Nanobody design against a DNA-binding protein

Target sequence: MARDHIRWAHGSLREAGEALRRKDYPRTVRRAQECVELSVKAVLRALGVEYPKEHDVSDVLRDLHIDLPSWFEDALPRIADIMAKITPQRGPAMYGIEGQLKPAGVIFSREDALRAFVDAEFVYGQCSKFLEDWFR

Starting nanobody: EVKLVESGGGLVQPGGSLRLSCAASGSISSLRAVGWYRQTPGKQRDLVADILINFLLDYGDSVKGRFTISRDNTKNTVYLQMNSLKPEDTAVYYCYGISRSATFYWGQGTQVTVSS

Co-folded model of the target and the binder:
Amino acid sequence: MARDHIRWAHGSLREAGEALRRKDYPRTVRRAQECVELSVKAVLRALGVEYPKEHDVSDVLRDLHIDLPSWFEDALPRIADIMAKITPQRGPAMYGIEGQLKPAGVIFSREDALRAFVDAEFVYGQCSKFLEDWFR
Amino acid sequence: EVKLVESGGGLVQPGGSLRLSCAASGSISSLRAVGWYRQTPGKQRDLVADILINFLLDYGDSVKGRFTISRDNTKNTVYLQMNSLKPEDTAVYYCYGISRSATFYWGQGTQVTVSS
């Protein structure tokens, strides 16, 4: 289960990069969010930690009471912050903002997409490295 | 932290060429993307060119085939070679970078004016 989630996270990260190349910024943000969610949940499943069936489980990360390698433990606050920041963008990235009659493409700039991509790359990199060590 | 300083702007006739340079105070190899935007007064910044992770290049549609972005890691510098310049290329050109922490860095801008 954890291995499937991290493989799917890698796929979502690649799709985010491809969307960025096509200047499809809403899709870049959406795939980046998926990558972050799957990466975090892969780690939580490997640790045997239960989490609610929600997209944003950053509070579970902040409350971990498990001995972790220091490099990964040091990254957790940033991983949690990224997840909390990017998850609310999922709706606007898919559908836009209906109350303002703005489609998703108008809402997200290239800067927004680059930020989301770089954040997702960081989360995936930390989580995949942790899992490689964990399953050794 | 990275500081970016542009140079090479100036006045040039239509059809001419300029080369812009962007010197970084930190290593540009630590940045996830580097590139150039431009802005005319009263308008939003437009992408000119950037180099993404793994040397993926992108160009704004209006400059494809005329402009070339490159980087020199030993000189810690990003270049924009601008050929076949047109009056519509007149703008302030900004160098930018984004770090591994998703922090954006912007230079101060350099003016390019294409006029006879």

The site on the target is mostly helical. Leu114, Phe117 and Val118 form a hydrophobic patch, with Arg110, Glu111, Arg115, Asp119 and Glu121 along the same stretch. Leu20, Arg21, Arg78 and the loop residue Lys23 complete it. Numbering is sequential along each chain rather than by an antibody scheme.

All structures and outcomes here are model predictions, unverified by experiment. Each variant is built on and compared with the baseline, the best design so far.

Variant 1. With Arg32→Gln in CDR1, predicted engagement of the target wanes. Arginine rests against the target's Val118 and forms a salt bridge with its Glu121. Neutral glutamine keeps only the Val118 contact, so the missing charge pair is the likely cost. The change is dropped.

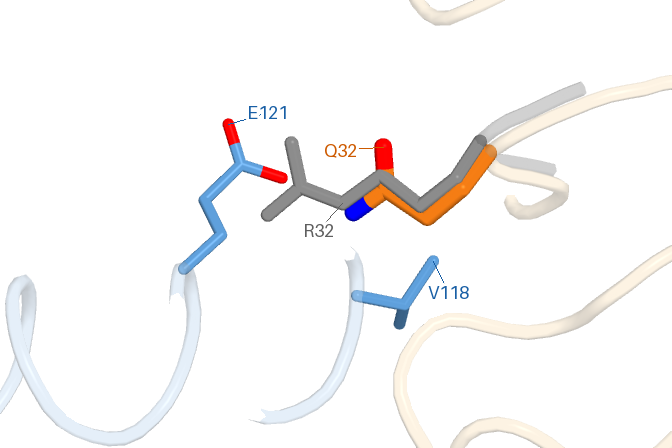
Arg32→Gln near Val118 and Glu121, with the old side chain gray, the new one orange and target residues blue. Each close-up shows one of several predicted models, with close polar atoms joined by dashes; the text goes by what most predictions agree on, which may be fewer bonds.

Variant 2. Phe104→Thr in CDR3 is predicted to leave the nanobody a poorer binder than the baseline. The ring lies across the target's Glu111, Leu114 and Arg115, whereas threonine offers just a hydrogen bond to Arg115, and neighboring contacts rearrange. A small polar group probably cannot replace that broad cover, and phenylalanine stays.

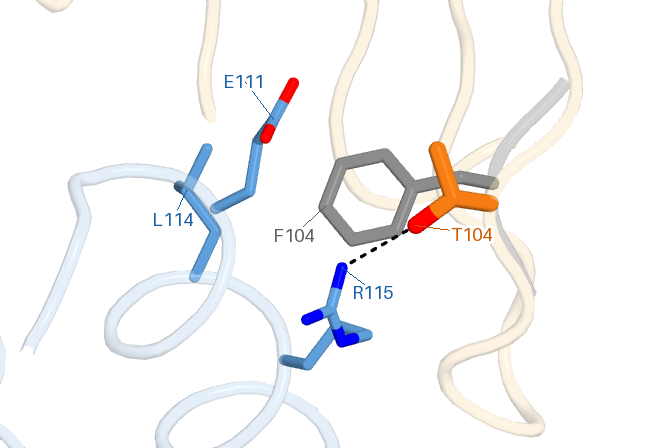
Phe104→Thr with target residues Glu111, Leu114 and Arg115.

Variant 3. For Asp58→Asn in CDR2, predicted affinity is about maintained. Salt bridges to the target's Lys23 and Arg110 give way to glancing contact with Arg21 and Arg110, and the binder's Asp61 also loses its bridge to Lys23. These charge pairs apparently contribute little. The baseline stands.

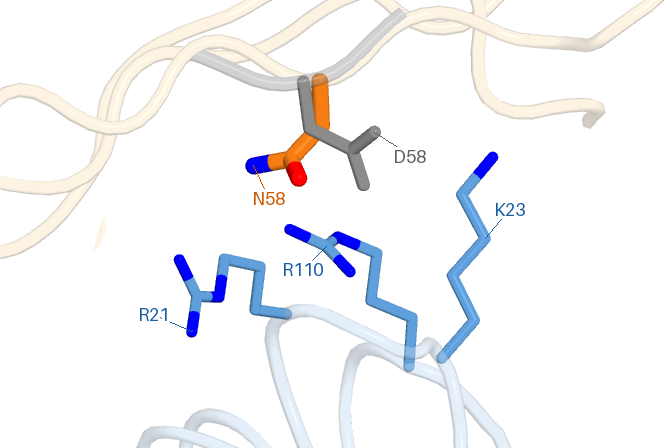
Asp58→Asn with target residues Arg21, Lys23 and Arg110.

Variant 4. The takeaway for Asp50→Ile in CDR2 is that modelled binding deteriorates sharply. Aspartate pairs with the target's Arg110, and with isoleucine the model cannot place the nanobody reliably. A branched hydrocarbon offers the arginine neither charge nor hydrogen bonds, which suggests that this pair is an anchor. Asp50 stays.

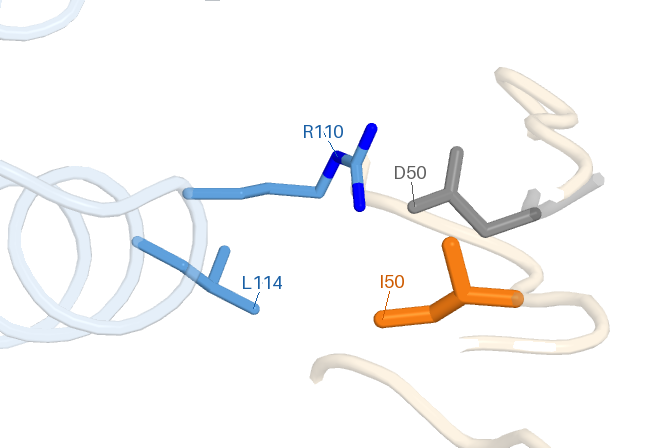
Asp50→Ile with target residues Arg110 and Leu114.

Variant 5. With Arg32→His, Ser101→Arg and Ala102→His applied, binding is expected to be greatly reduced. No dependable binding position emerges. The changes remove the arginine that pairs with the target's Glu121, put a positive charge near its Arg78, and add bulk where alanine fits against its Arg115 and Val118. Any could be responsible, and none is kept.

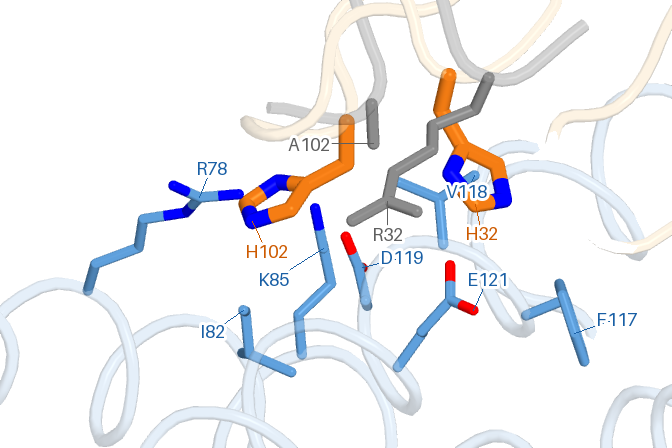
Ala102→His and Arg32→His amid target residues including Arg78, Val118, Asp119 and Glu121.

Variant 6. Carrying Arg32→Lys, Leu52→Asn and Tyr96→Asn, the binder is predicted to underperform the baseline by a wide margin. Its placement becomes uncertain. Lysine preserves the charge, but small amides replace CDR2's Leu52, which touches the target's Leu20, and CDR3's Tyr96, which touches its Leu114. Lost hydrophobic contact is a plausible cause, though the effects cannot be separated. All three are dropped.

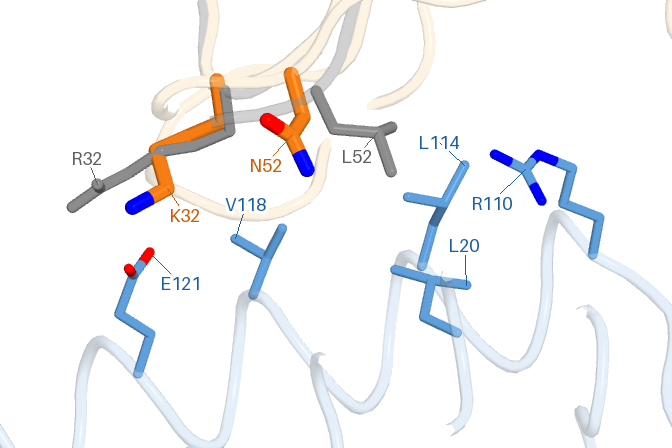
Arg32→Lys and Leu52→Asn overlaid on the baseline pose, with target residues including Leu20, Val118 and Glu121.

Variant 7. Computed engagement by the Arg32→Asn variant weakens. Asparagine still meets the target's Val118 and hydrogen-bonds to its Glu121, but the salt bridge is gone, as are the binder's Ile53 contact with Phe117 and Asp61 bridge to Lys23. As with glutamine, a neutral amide seems a poor substitute for the long, charged arginine, which stays.

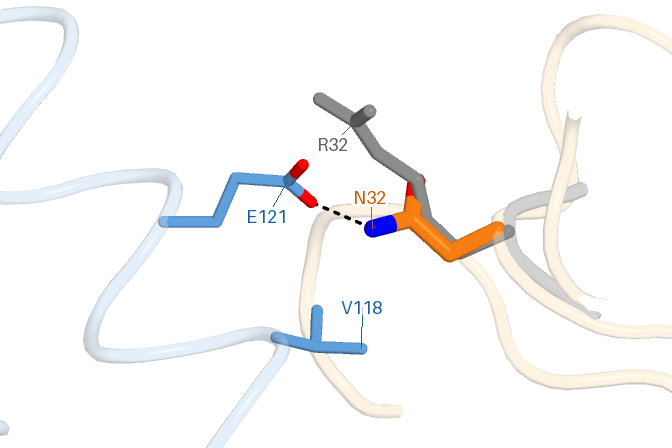
Arg32→Asn with target residues Val118 and Glu121.

Variant 8. Ser101→Asp in CDR3 is predicted to leave binding essentially unchanged. Both side chains only brush the target's Arg78. The added negative charge forms no salt bridge, so the position appears peripheral, and serine is retained.

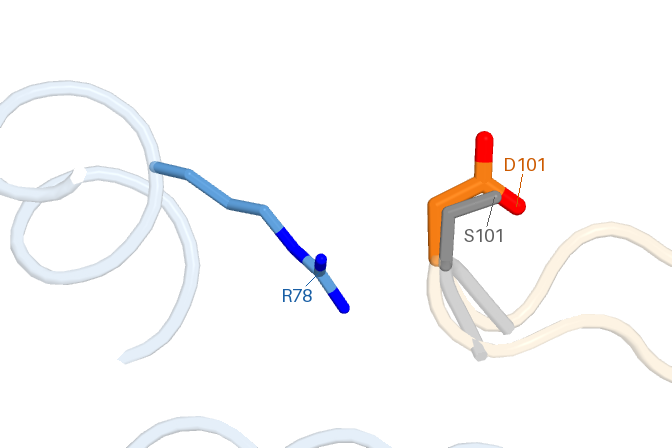
Ser101→Asp with target residue Arg78.

Variant 9. For Leu52→Gln, Ile98→Ala and Phe104→Tyr, predicted affinity is much worse. The model finds no convincing complex. Glutamine brings a polar group to the target's Leu20, alanine shrinks the CDR3 side chain covering its Leu114 and Val118, and tyrosine adds a hydroxyl to the ring over its Glu111, Leu114 and Arg115. No single change can be blamed, and the set is discarded.

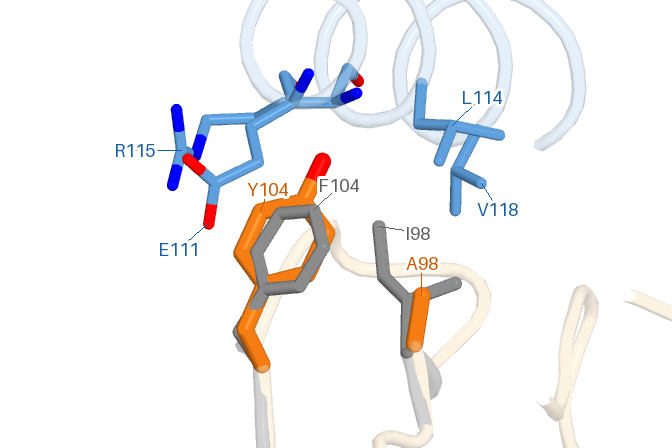
Phe104→Tyr and Ile98→Ala overlaid on the baseline pose, with target residues Glu111, Leu114, Arg115 and Val118.

Variant 10. Under Asp50→Gly, Leu52→Lys and Phe104→Asn, modelled binding deteriorates severely. The docking is unreliable. The binder gives up its Asp50 bridge to the target's Arg110, its leucine against Leu20 and its ring over Leu114. This fits the single changes at positions 50 and 104, without showing which loss dominates. The baseline is kept.

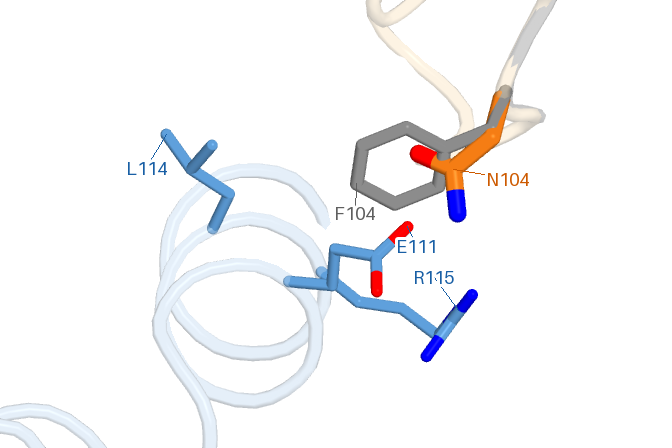
Phe104→Asn overlaid on the baseline pose, with target residues Glu111, Leu114 and Arg115.

Variant 11. With Ile98→Gln applied, binding is expected to fall steeply. Isoleucine sits on the target's Leu114 and Val118, and with glutamine no trustworthy arrangement is found. That nonpolar surface offers an amide few hydrogen-bond partners, so the position probably needs a hydrophobic side chain. The change is rejected.

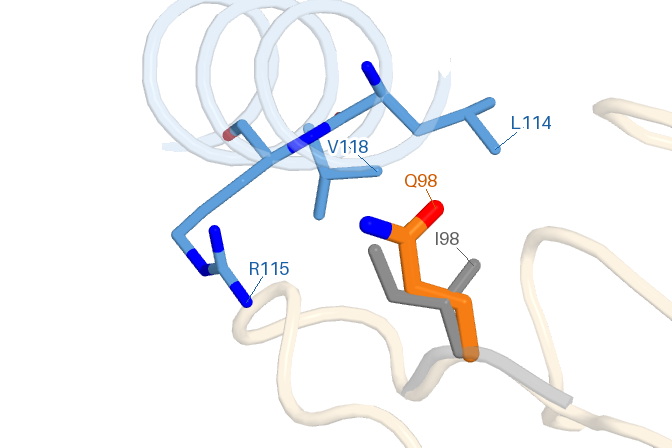
Ile98→Gln overlaid on the baseline pose, with target residues Leu114, Arg115 and Val118.

Variant 12. With Arg100→Gly in CDR3, the binder is predicted to outperform the baseline. The hydrogen bond to the target's Arg78 comes from the backbone and survives, while the binder's Asp61 loses its bridge to Lys23. These contacts do not explain the gain. Removing a positive charge near Arg78, or freeing the loop, may help. This variant becomes the baseline.

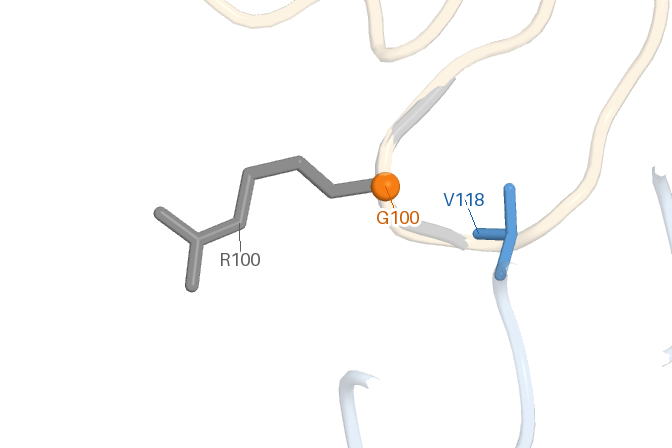
Arg100→Gly with target residue Val118.

Variant 13. Predicted engagement by the Leu52→Tyr variant intensifies. Leucine touches the target's Leu20, whereas tyrosine lies against Phe117, Val118 and Glu121 and hydrogen-bonds to Glu121. A ring with a polar tip seems well suited to this hydrophobic patch with an acidic edge.

The rest of CDR2 adjusts. The binder's Phe55, Leu57 and Asp58 settle against the target's Arg21, Leu20 and Lys23, respectively, while Ile53 leaves Phe117, Asp58 loses its bridge to Arg110 and Tyr59 loses its backbone bond to Lys23. Tyr52 is carried forward.

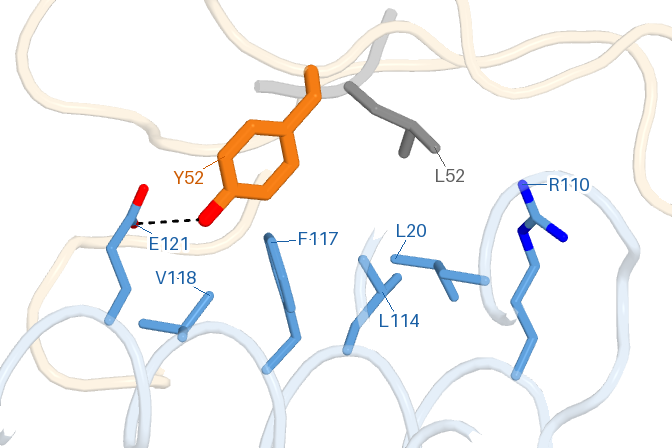
Leu52→Tyr with target residues including Leu20, Phe117, Val118 and Glu121.

Variant 14. Tyr52→Val is predicted to make the nanobody a poorer binder than the baseline. Valine reaches only the target's Leu114. The binder's Phe55 and Leu57 lose their new contacts, and the return of the Asp58 bridge to Arg110 and the Tyr59 bond to Lys23 does not compensate. Hydrophobicity without reach seems insufficient, so tyrosine stays.

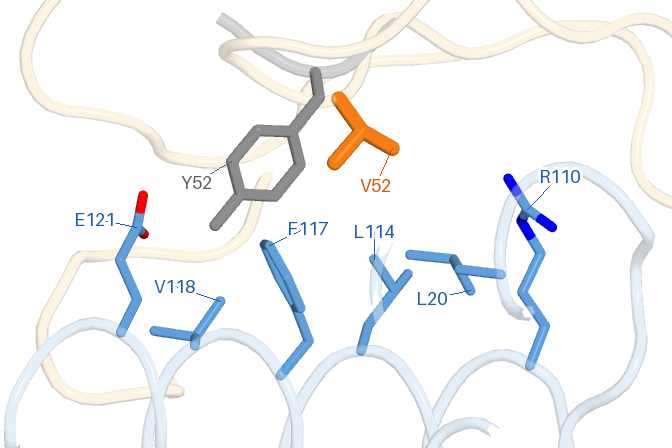
Tyr52→Val with target residues including Leu114, Phe117, Val118 and Glu121.

Variant 15. For Ala102→Pro in CDR3, computed affinity holds roughly steady. Proline keeps alanine's contacts with the target's Arg115 and Val118 and extends to Asp119. The compact ring fits without evident benefit, and the baseline is unchanged.

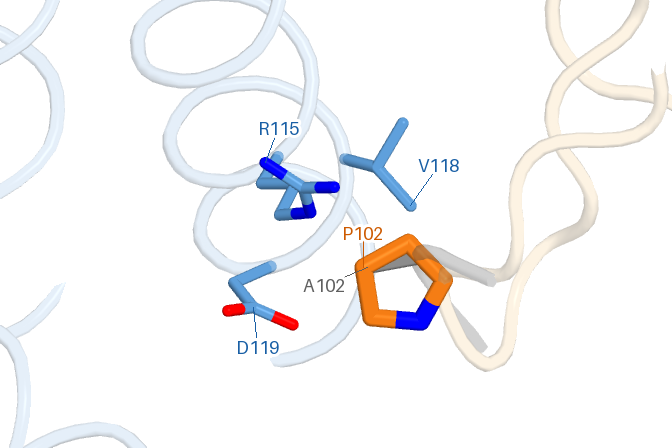
Ala102→Pro with target residues Arg115, Val118 and Asp119.

Variant 16. With Asp58→Ile, Ile98→Leu and Ala102→Pro together, modelled binding improves. Ile58 keeps contact with the target's Lys23 without the salt bridge, perhaps along the lysine's hydrocarbon stem. Leu98 covers the target's Leu114 and Val118 but not Arg115, which isoleucine touches in the baseline, and Pro102 again reaches Asp119. Proline alone makes little difference, so the gain probably involves the other changes or the combination. All three are adopted.

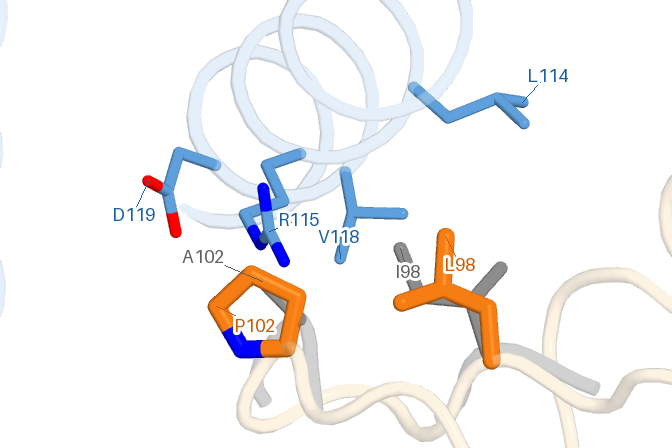
Ala102→Pro and Ile98→Leu with target residues Leu114, Arg115, Val118 and Asp119.

Variant 16 is the best design overall, with a confidently modelled interface and far better predicted binding than the start. It carries Leu52→Tyr, Asp58→Ile, Ile98→Leu, Arg100→Gly and Ala102→Pro.

Final nanobody: EVKLVESGGGLVQPGGSLRLSCAASGSISSLRAVGWYRQTPGKQRDLVADIYINFLLIYGDSVKGRFTISRDNTKNTVYLQMNSLKPEDTAVYYCYGLSGSPTFYWGQGTQVTVSS

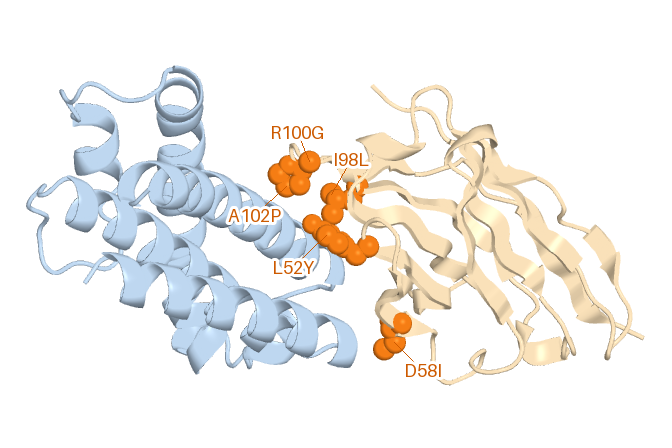
The final complex, with the target pale blue, the binder pale orange and side chains that differ from the start as orange spheres.

The predictions favor a binder that covers the target's Leu114, Phe117 and Val118 with hydrophobic side chains: leucine or isoleucine at binder position 98, phenylalanine at 104, and tyrosine at 52, where it also hydrogen-bonds to Glu121. Charge pairs flank this core, with the binder's Asp50 meeting Arg110 and its Arg32 meeting Glu121. Glycine is favored over arginine at 100, where the backbone makes the contact. Alanine or proline suits 102, and the salt bridges to the target's Lys23 appear dispensable.

The predictions argue against neutral amides at binder position 32, losing the acid at 50, shrinking the ring at 52 or 104, and placing a polar side chain at 98.